# Designing an antibody Fv against a Myxococcia response regulatory domain-containing protein

Target sequence: MLNCVLAVDDDLDILMAFKDVLELEGHRVLLARGGREALELLGQGERPDVILLDLMMPDGNGWEFRDRQLADASLASIPVVVISGQGVSAREVIALGVDDYLKKPVDVERLLGAVSRFASAREEDVPHA

Starting Fv, numbered sequentially along each chain: VH: QVQLQESGPGLVKPSETLSLTCTVSGFSVEGYWIHWVRQAPGKGLEWLGVINYQDIKNYNTPFTSRLTISVDTSKNQFSLKLSSVTAADTAVYYCARQQTTYLGHWGQGTLVTVSS VL: EIVLTQSPDFQSVTPKEKVTITCRASQSVGRVLHWYQQKPDQSPKLLIKHASVLASGIPSRFSGSGSGTDFTLTINSLEAEDAATYYCQQSGTALWTFGQGTKLEIK

Here is the predicted structure of the unmutated complex.
Amino acid sequence: MLNCVLAVDDDLDILMAFKDVLELEGHRVLLARGGREALELLGQGERPDVILLDLMMPDGNGWEFRDRQLADASLASIPVVVISGQGVSAREVIALGVDDYLKKPVDVERLLGAVSRFASAREEDVPHA
Amino acid sequence: QVQLQESGPGLVKPSETLSLTCTVSGFSVEGYWIHWVRQAPGKGLEWLGVINYQDIKNYNTPFTSRLTISVDTSKNQFSLKLSSVTAADTAVYYCARQQTTYLGHWGQGTLVTVSS
Amino acid sequence: EIVLTQSPDFQSVTPKEKVTITCRASQSVGRVLHWYQQKPDQSPKLLIKHASVLASGIPSRFSGSGSGTDFTLTINSLEAEDAATYYCQQSGTALWTFGQGTKLEIK
């Protein structure tokens, strides 16, 4: 079991596709259909190794989720890979300060690569024993 | 082990173009943002810009007309060009790798002196 | 552009004393403010991330606090090796900025 991944997207078909692909690679997958649901999971104590975040969601959009995540010191260090269909400029991506950006439709190899890189990269944030 | 190494000429003549390369090792450029920061002797840190492996980039406002940042993913290299340099561009130039919203890994820096 | 103003610019300090450095942002950056330490002839080193979280390997005498526009870096019992220049940095927008720096010297 490599990592825990939180996928946040209002499209259930996309979430299930991510879950299928990531579980085949041995990851534990948490699903949220909006930013509010994602924050509720995190409020219950879930600490994913990486978050896959859709920016444009009808309820609790991805921008609001990112603001709330960054405002909480216990959540702010969790890597985020943004997944977006359209309408997101380079300046907007940079302003979010996210670790990576994947354009929809998402290439499976790009998705798996991003999860592997950023979940593993969290070792810089892990206290020494 | 994550490493970044800046390289380029130490001396550049006024009005010419300053060119630097940041060569990275211990990680693939894919999935990462690299920032350029400079520091004039005895002065503070000045953010110049950022780029990722997809050529998504942004420059600090005063440099938009003179600065070009680029990436060559096949060589694990990032490059900086600053045109029309003056003595005010004399500085140590750093490349640094972004982690979340901060710069966790820095190169050693390279001094570029602009002098006749 | 978000301007970060540090205070003081310079401070001569005695070992074992508590030192406080402030960083004020011209507009809110939430908690997206980080602190770096730079010793002479060295690259900056990450000290505090996200206002209050110690970076890996940083001694517990360092702490950070604040949110919005007002941030503080504290060294609770200054060591001689803490003589350095300290910078705050915000990434709440696409244009990153650093504070002007605070230089600490040992008396």
């Amino acid at each position: 079991m490599l990592n825990c991944v939180l996928a946040v997207d209002d499209d259930l078909d996309i979430l299930m596709a991510f879950k299928d692909v990531l579980e085949l690679e041995g990851h534990r997958v948490l699903l949220a259909r909006g930013g509010r649901e994602a924050l509720e999971l995190l409020g219950q104590g879930e600490r994913p190794d990486v978050i896959l975040l859709d920016l444009m969601m009808p309820d609790g959009n991805g921008w609001e989720f990112r603001d709330r995540q960054l405002a909480d010191a216990s959540l702010a260090s969790i890597p985020v890979v943004v997944i977006s269909g359209q309408g997101v400029s380079a300046r907007e991506v940079i302003a979010l300060g996210v670790d990576d950006y994947l354009k929809k439709p998402v290439d499976v190899e790009r998705l798996l690569g991003a999860v592997s890189r950023f979940a593993s990269a969290r070792e810089e944030d892990v206290p020494h024993a | 082990q994550v490493q970044l190494q800046e390289s380029g000429p130490g001396l550049v003549k006024p009005s010419e173009t300053l060119s630097l390369t940041c060569t990275v090792s211990g990680f693939s450029v894919e999935g990462y943002w690299i920032h350029w920061v400079r520091q004039a002797p005895g002065k503070g840190l000045e953010w110049l810009g950022v780029i990722n492996y997809q050529d998504i980039k942004n420059y600090n406002t005063p440099f938009t007309s003179r600065l070009t940042i680029s990436v060559d993913t096949s060589k694990n290299q990032f490059s900086l060009k600053l045109s029309s340099v003056t003595a005010a561009d004399t500085a140590v130039y750093y490349c640094a790798r972004q982690q979340t919203t901060y710069l966790g890994h820095w190169g050693q820096g390279t001094l570029v002196t602009v002098s006749s | 552009e978000i301007v970060l103003t540090q205070s003081p610019d310079f401070q001569s300090v005695t070992p074992k004393e508590k030192v406080t450095i402030t960083c004020r942002a011209s507009q809110s950056v939430g908690r997206v403010l980080h602190w770096y330490q730079q010793k002479p002839d060295q690259s900056p080193k990450l000290l505090i991330k996200h206002a209050s979280v110690l970076a890996s390997g940083i001694p517990s005498r360092f702490s950070g606090s604040g949110s919005g526009t007002d941030f503080t870096l504290t060294i609770n019992s200054l060591e001689a090796e803490d003589a350095a220049t300290y910078y705050c940095q915000q990434s709440g927008t696409a244009l990153w900025t650093f504070g002007q720096g605070t230089k600490l010297e040992i008396k």

All structures and binding changes here are a computer's predictions, not laboratory observations.

## VH and the surface around target Asp99 and Asp100

VH Tyr53→Gln with VH Arg97→Gln: good idea or bad idea for binding?

Prediction: Bad idea; binding drops far below that of the starting design, our incumbent. VH Tyr53 rests against target Asp100 and hydrogen-bonds to it, while VH Arg97 forms a salt bridge with target Glu124. The mutant cannot be placed reliably on the target, and either substitution could be responsible.

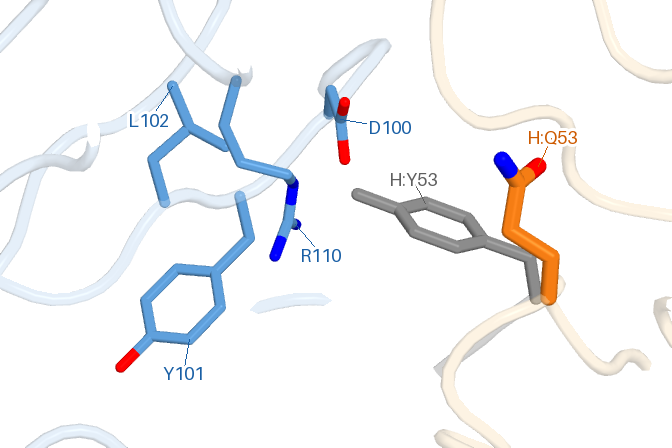
VH Tyr53→Gln overlaid on the starting pose, with the old side chain gray, the new one orange, and target Asp100, Tyr101, Leu102 and Arg110 blue. Only one of the repeated predictions is pictured each time, with dashes for its possible hydrogen bonds; the text follows the consensus of the predictions, so the two can differ.

Is VH Trp33→Phe a neutral change as far as binding goes?

Prediction: No, it is highly beneficial, and this design becomes the incumbent. The tryptophan lies against target Val93 and Ile94 and hydrogen-bonds to the backbone of target Val98 and Asp99. Phenylalanine simply leans on target Asp99. Elsewhere, VH Ile56 gains target Val93, while VH Glu30 loses its salt bridge to target Arg110 and its packing against Arg117. The smaller ring may let the loops settle better, but the contacts do not explain so large a gain.

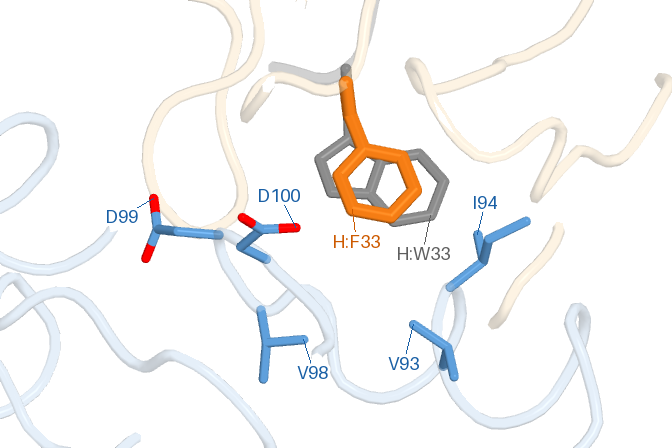
VH Trp33→Phe with target Val93, Ile94, Val98 and Asp99.

Does VH Tyr53→Arg with VL Lys49→Arg compromise binding relative to the incumbent?

Prediction: Yes, severely. Arginine might seem a natural partner for target Asp100, yet VH Arg53 gives up the tyrosine's hydrogen bond and packing and finds no lasting replacement. VL Arg49 turns glancing contacts into a hydrogen bond with target Ser77 and a salt bridge with Asp125. The lost tyrosine is the likelier cause, though the pairing leaves that open.

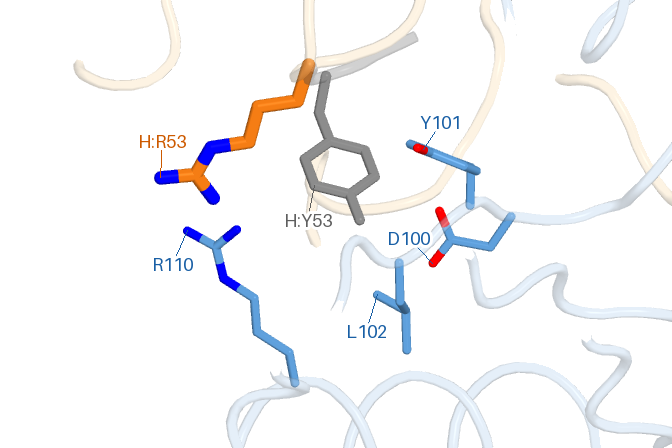
VH Tyr53→Arg with target Asp100, Tyr101, Leu102 and Arg110.

Is it a good idea to combine VH Gln98→Ala and VH Gln99→Trp?

Prediction: No, binding drops. VH Gln99 only brushes the target, whereas tryptophan lies against target Pro79, Phe118, Ala121 and Glu123 and adds hydrogen bonds. New salt bridges appear elsewhere too. Alanine, however, loses the hydrogen bond from VH Gln98 to the backbone of target Val98. That loss, or the cost of fitting a bulky ring, may outweigh the gains.

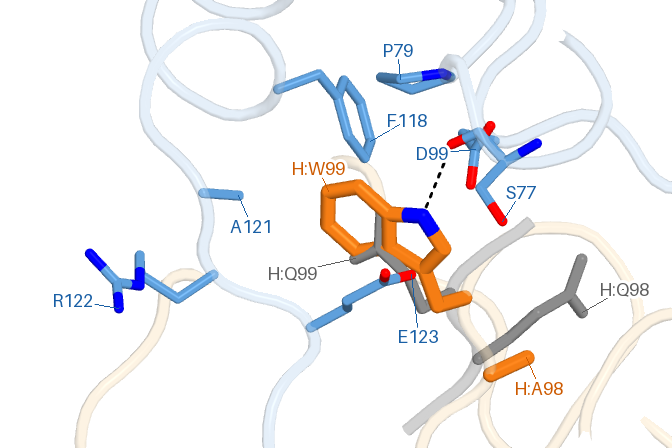
VH Gln98→Ala and Gln99→Trp with target Ser77, Pro79, Phe118, Ala121 and Glu123.

## The target helix around Ile94

Is VH Ile56→Val with VL His50→Thr neutral for binding?

Prediction: No, it is strongly detrimental. VH Ile56 covers a hydrophobic patch of target Ala90, Val93, Ile94 and Tyr101; valine, a carbon shorter, misses the tyrosine. VL Thr50 only grazes target Ala76, where histidine sits snugly. Poorer packing at either site may be the cause, despite a new hydrogen bond from VH Gln54 to target Asp100.

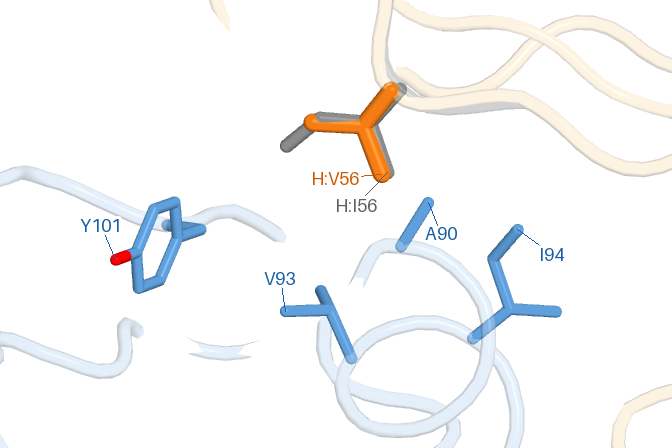
VH Ile56→Val with target Ala90, Val93, Ile94 and Tyr101.

Does VH Ile56→Ala with VL Arg31→Asn compromise binding?

Prediction: Yes, it falls below the incumbent's. Alanine keeps target Ala90 and Tyr101 but lets go of Val93 and Ile94, although VH Phe33 picks up the latter. VL Asn31 preserves the contact with target Ala71 and adds a hydrogen bond to its backbone. Again, thinner coverage of the hydrophobic patch is a plausible explanation.

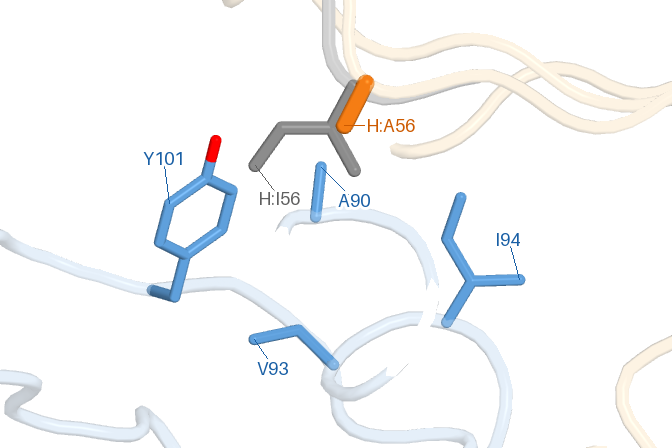
VH Ile56→Ala with target Ala90, Val93, Ile94 and Tyr101.

What about VL Arg31→Phe with VL Ala94→Tyr: good idea or bad?

Prediction: Bad idea; affinity falls. Phenylalanine extends the contact with target Ala71 to Asp72 and Ala73. Tyrosine keeps alanine's neighbours, target Arg91, Ile94 and Ala95, and hydrogen-bonds to the arginine. VH Thr100 does come away from target Ser77, but the mostly richer contacts give no clear reason for the decline.

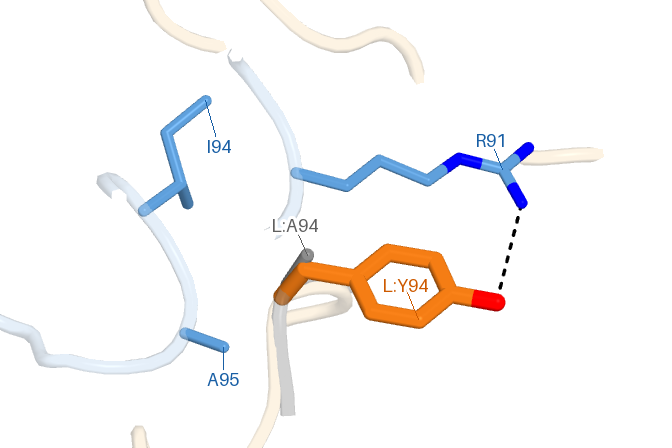
VL Ala94→Tyr with target Arg91, Ile94 and Ala95.

## CDR-H1 and target Arg117 and Phe118

Is VH Gly31→Phe a neutral mutation?

Prediction: No, binding suffers badly. Glycine makes only faint contact here. Phenylalanine reaches target Arg110 and Arg117, but neighbouring VH Tyr32 loses target Phe118. The loop may need glycine's small size or backbone freedom to position that tyrosine.

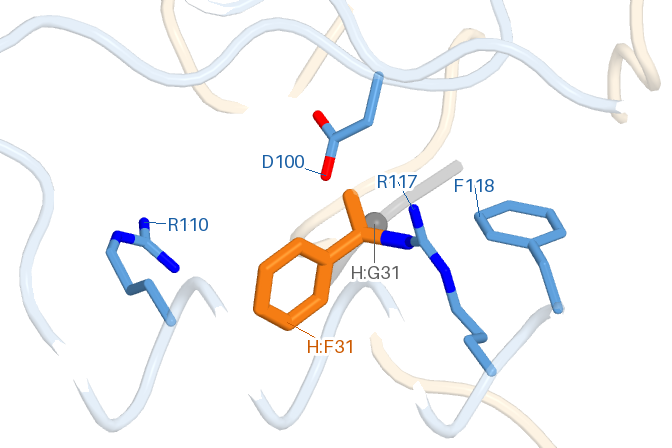
VH Gly31→Phe with target Asp100, Arg110, Arg117 and Phe118.

Does VH Tyr32→Gln weaken binding relative to the incumbent?

Prediction: Yes, it does. Tyrosine rests against target Arg117 and Phe118, while glutamine scarcely reaches the arginine. This single mutation suggests that a broad aromatic face suits those two flat side chains better than a flexible amide does.

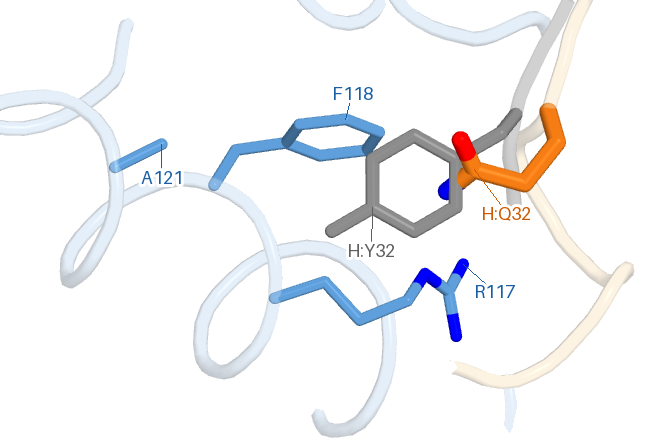
VH Tyr32→Gln with target Arg117, Phe118 and Ala121.

## The CDR3 loops and their surroundings

VH Gln98→Ser with VL Ala94→Met: a good move for binding or a bad one?

Prediction: A bad one; binding drops steeply. In the incumbent, VH Gln98 bonds to the backbone of target Val98, and VL Ala94 fits against target Arg91, Ile94 and Ala95. Serine may be too short or methionine too large, but no dependable model of the complex emerges to tell us.

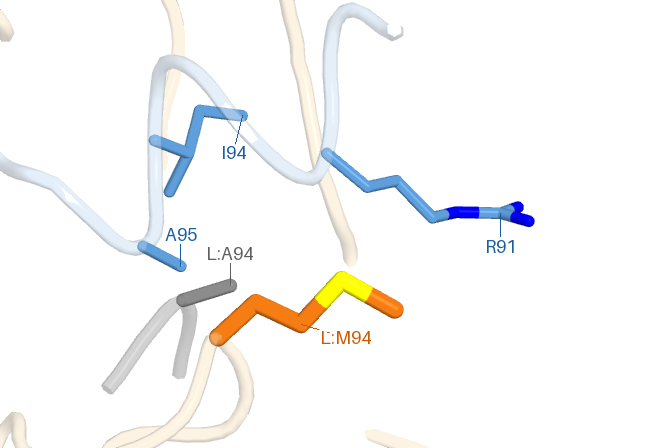
VL Ala94→Met with target Arg91, Ile94 and Ala95.

Is VH Gly104→Leu with VL Gly92→Lys neutral for binding?

Prediction: No, it is beneficial, and both mutations join the incumbent. Neither glycine has much contact with the target. Leucine now rests against target Glu124, and lysine forms a salt bridge with target Asp67. Added packing, complementary charge or both could account for the gain.

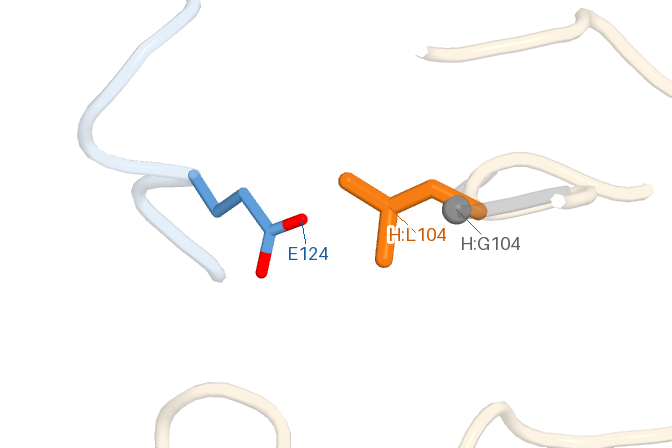
VH Gly104→Leu with target Glu124.

Does VL Leu95→Ile compromise binding relative to this new incumbent?

Prediction: No, it roughly matches it, and the incumbent stays. Leucine has no stable target partner, and isoleucine merely grazes target Arg91. VH Leu104 also loses target Glu124, suggesting that this particular contact is dispensable.

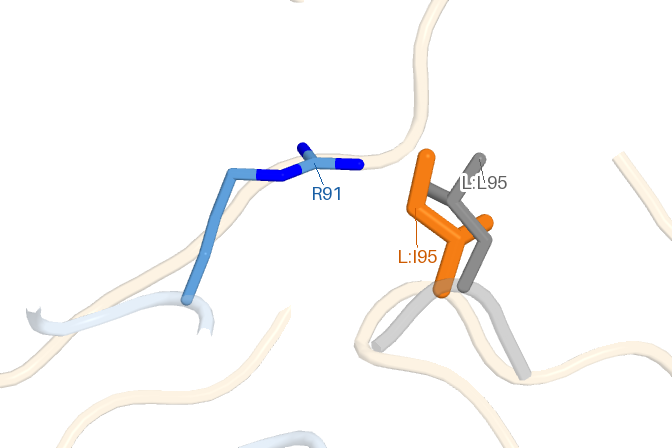
VL Leu95→Ile with target Arg91.

Would VH Val50→Tyr with VL Ala94→Glu be a good idea?

Prediction: No, affinity falls sharply. Both original side chains are small, nonpolar and in contact with target Ile94. Glutamate might pair with target Arg91 in principle, but charge or bulk beside the isoleucine may be costly. The mutant's placement is too uncertain to check this.

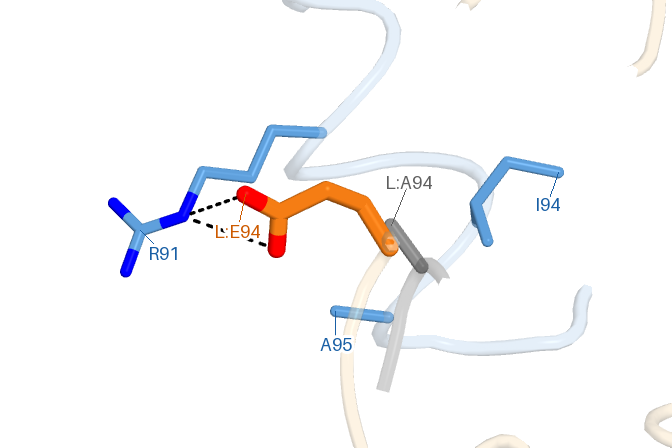
VL Ala94→Glu with target Arg91, Ile94 and Ala95.

Are VH Ile56→Phe and VH Tyr102→Lys together a neutral change?

Prediction: Yes, about neutral, and neither is kept. Phenylalanine retains target Ala90, Val93 and Tyr101, while VH Phe33 takes over target Ile94. Lysine exchanges a faint touch on target Ser77 for a salt bridge with Asp125. Each mutation may be harmless, or their effects may cancel.

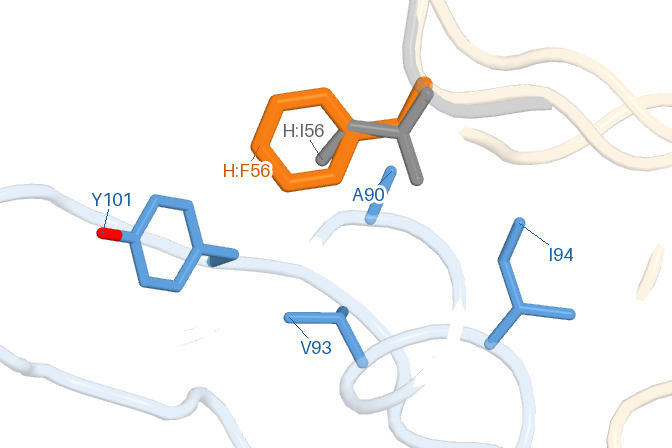
VH Ile56→Phe with target Ala90, Val93, Ile94 and Tyr101.

Does VH Tyr32→Leu with VL Lys49→Arg compromise binding?

Prediction: Yes, binding weakens. Leucine loses the tyrosine's hold on target Arg117 and Phe118. VL Arg49 again bonds to target Ser77 and Asp125, where lysine only skims the serine. Alongside the glutamine result, this suggests that VH position 32 needs a ring, and that hydrophobicity alone is insufficient.

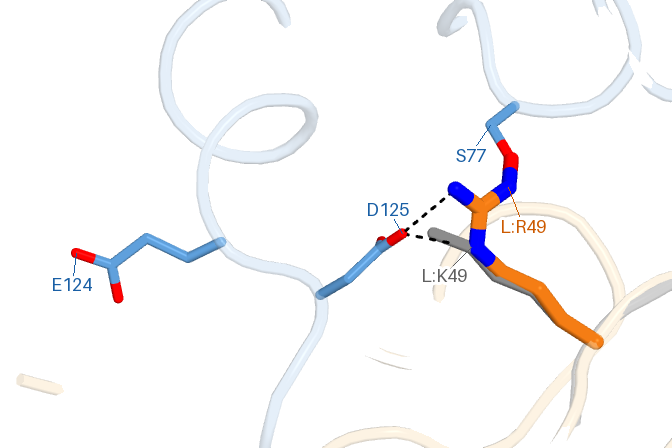
VL Lys49→Arg with target Ser77, Glu124 and Asp125.

VH Gln99→Arg with VH Thr100→Asn: good idea or bad idea?

Prediction: Good idea; affinity rises, and this design becomes the incumbent. The glutamine hydrogen-bonds to the backbone of target Ala121 and touches Glu124. Arginine instead lies against target Ala121 and forms salt bridges with Asp99 and Asp125. Asparagine trades threonine's packing against target Ser77 for a hydrogen bond to the backbone of Ala76, while its own backbone still bonds to target Asp99. A positive charge between two carboxylates is an appealing explanation, though either mutation may contribute.

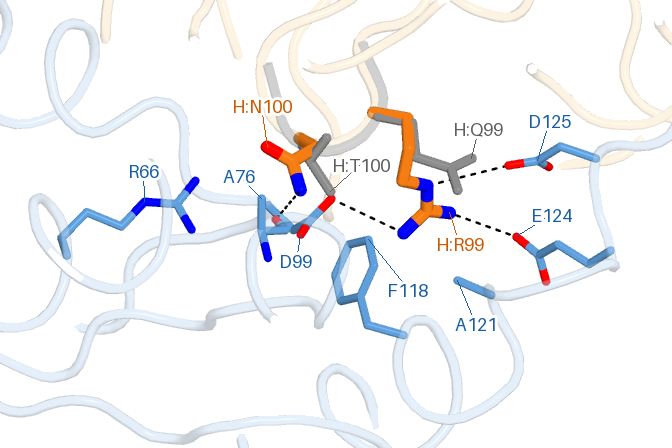
VH Gln99→Arg and Thr100→Asn with target Ala76, Asp99, Ala121, Glu124 and Asp125.

## The whole interface

The best design carries VH Trp33→Phe, Gln99→Arg, Thr100→Asn and Gly104→Leu, plus VL Gly92→Lys. It is predicted to bind far better than the start, with a confidently modelled interface.

Its sequence: VH: QVQLQESGPGLVKPSETLSLTCTVSGFSVEGYFIHWVRQAPGKGLEWLGVINYQDIKNYNTPFTSRLTISVDTSKNQFSLKLSSVTAADTAVYYCARQRNTYLLHWGQGTLVTVSS VL: EIVLTQSPDFQSVTPKEKVTITCRASQSVGRVLHWYQQKPDQSPKLLIKHASVLASGIPSRFSGSGSGTDFTLTINSLEAEDAATYYCQQSKTALWTFGQGTKLEIK

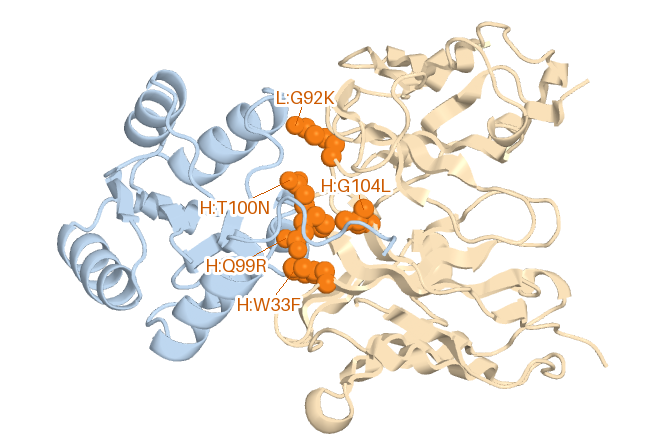
The final complex, with the target pale blue, the Fv pale orange and the mutated side chains as orange spheres.

So what does this target want? The predictions favor aromatic residues at three sites: VH Tyr32 against target Arg117 and Phe118, VH Tyr53 against target Asp100, and phenylalanine over tryptophan at VH 33, the only gain traced to a single mutation. Around target Ile94, they favor a substantial hydrophobic side chain at VH 56, with compact VH Val50 and VL Ala94 nearby.

They also favor well-placed positive charge: VH Arg99 between target Asp99 and Asp125, and VL Lys92 beside target Asp67. These share their credit, respectively, with VH Asn100, which bonds to the target backbone, and VH Leu104, which ends up against target Asp125.

The predictions argue against bulk at VH Gly31 and against removing the ring at VH 32. Less directly, since the mutations come in pairs, they discourage replacing VH Tyr53, shortening VH Ile56 or VH Gln98, and enlarging VL Ala94. Large side chains that add contacts do not reliably improve predicted binding, so check what each one might displace.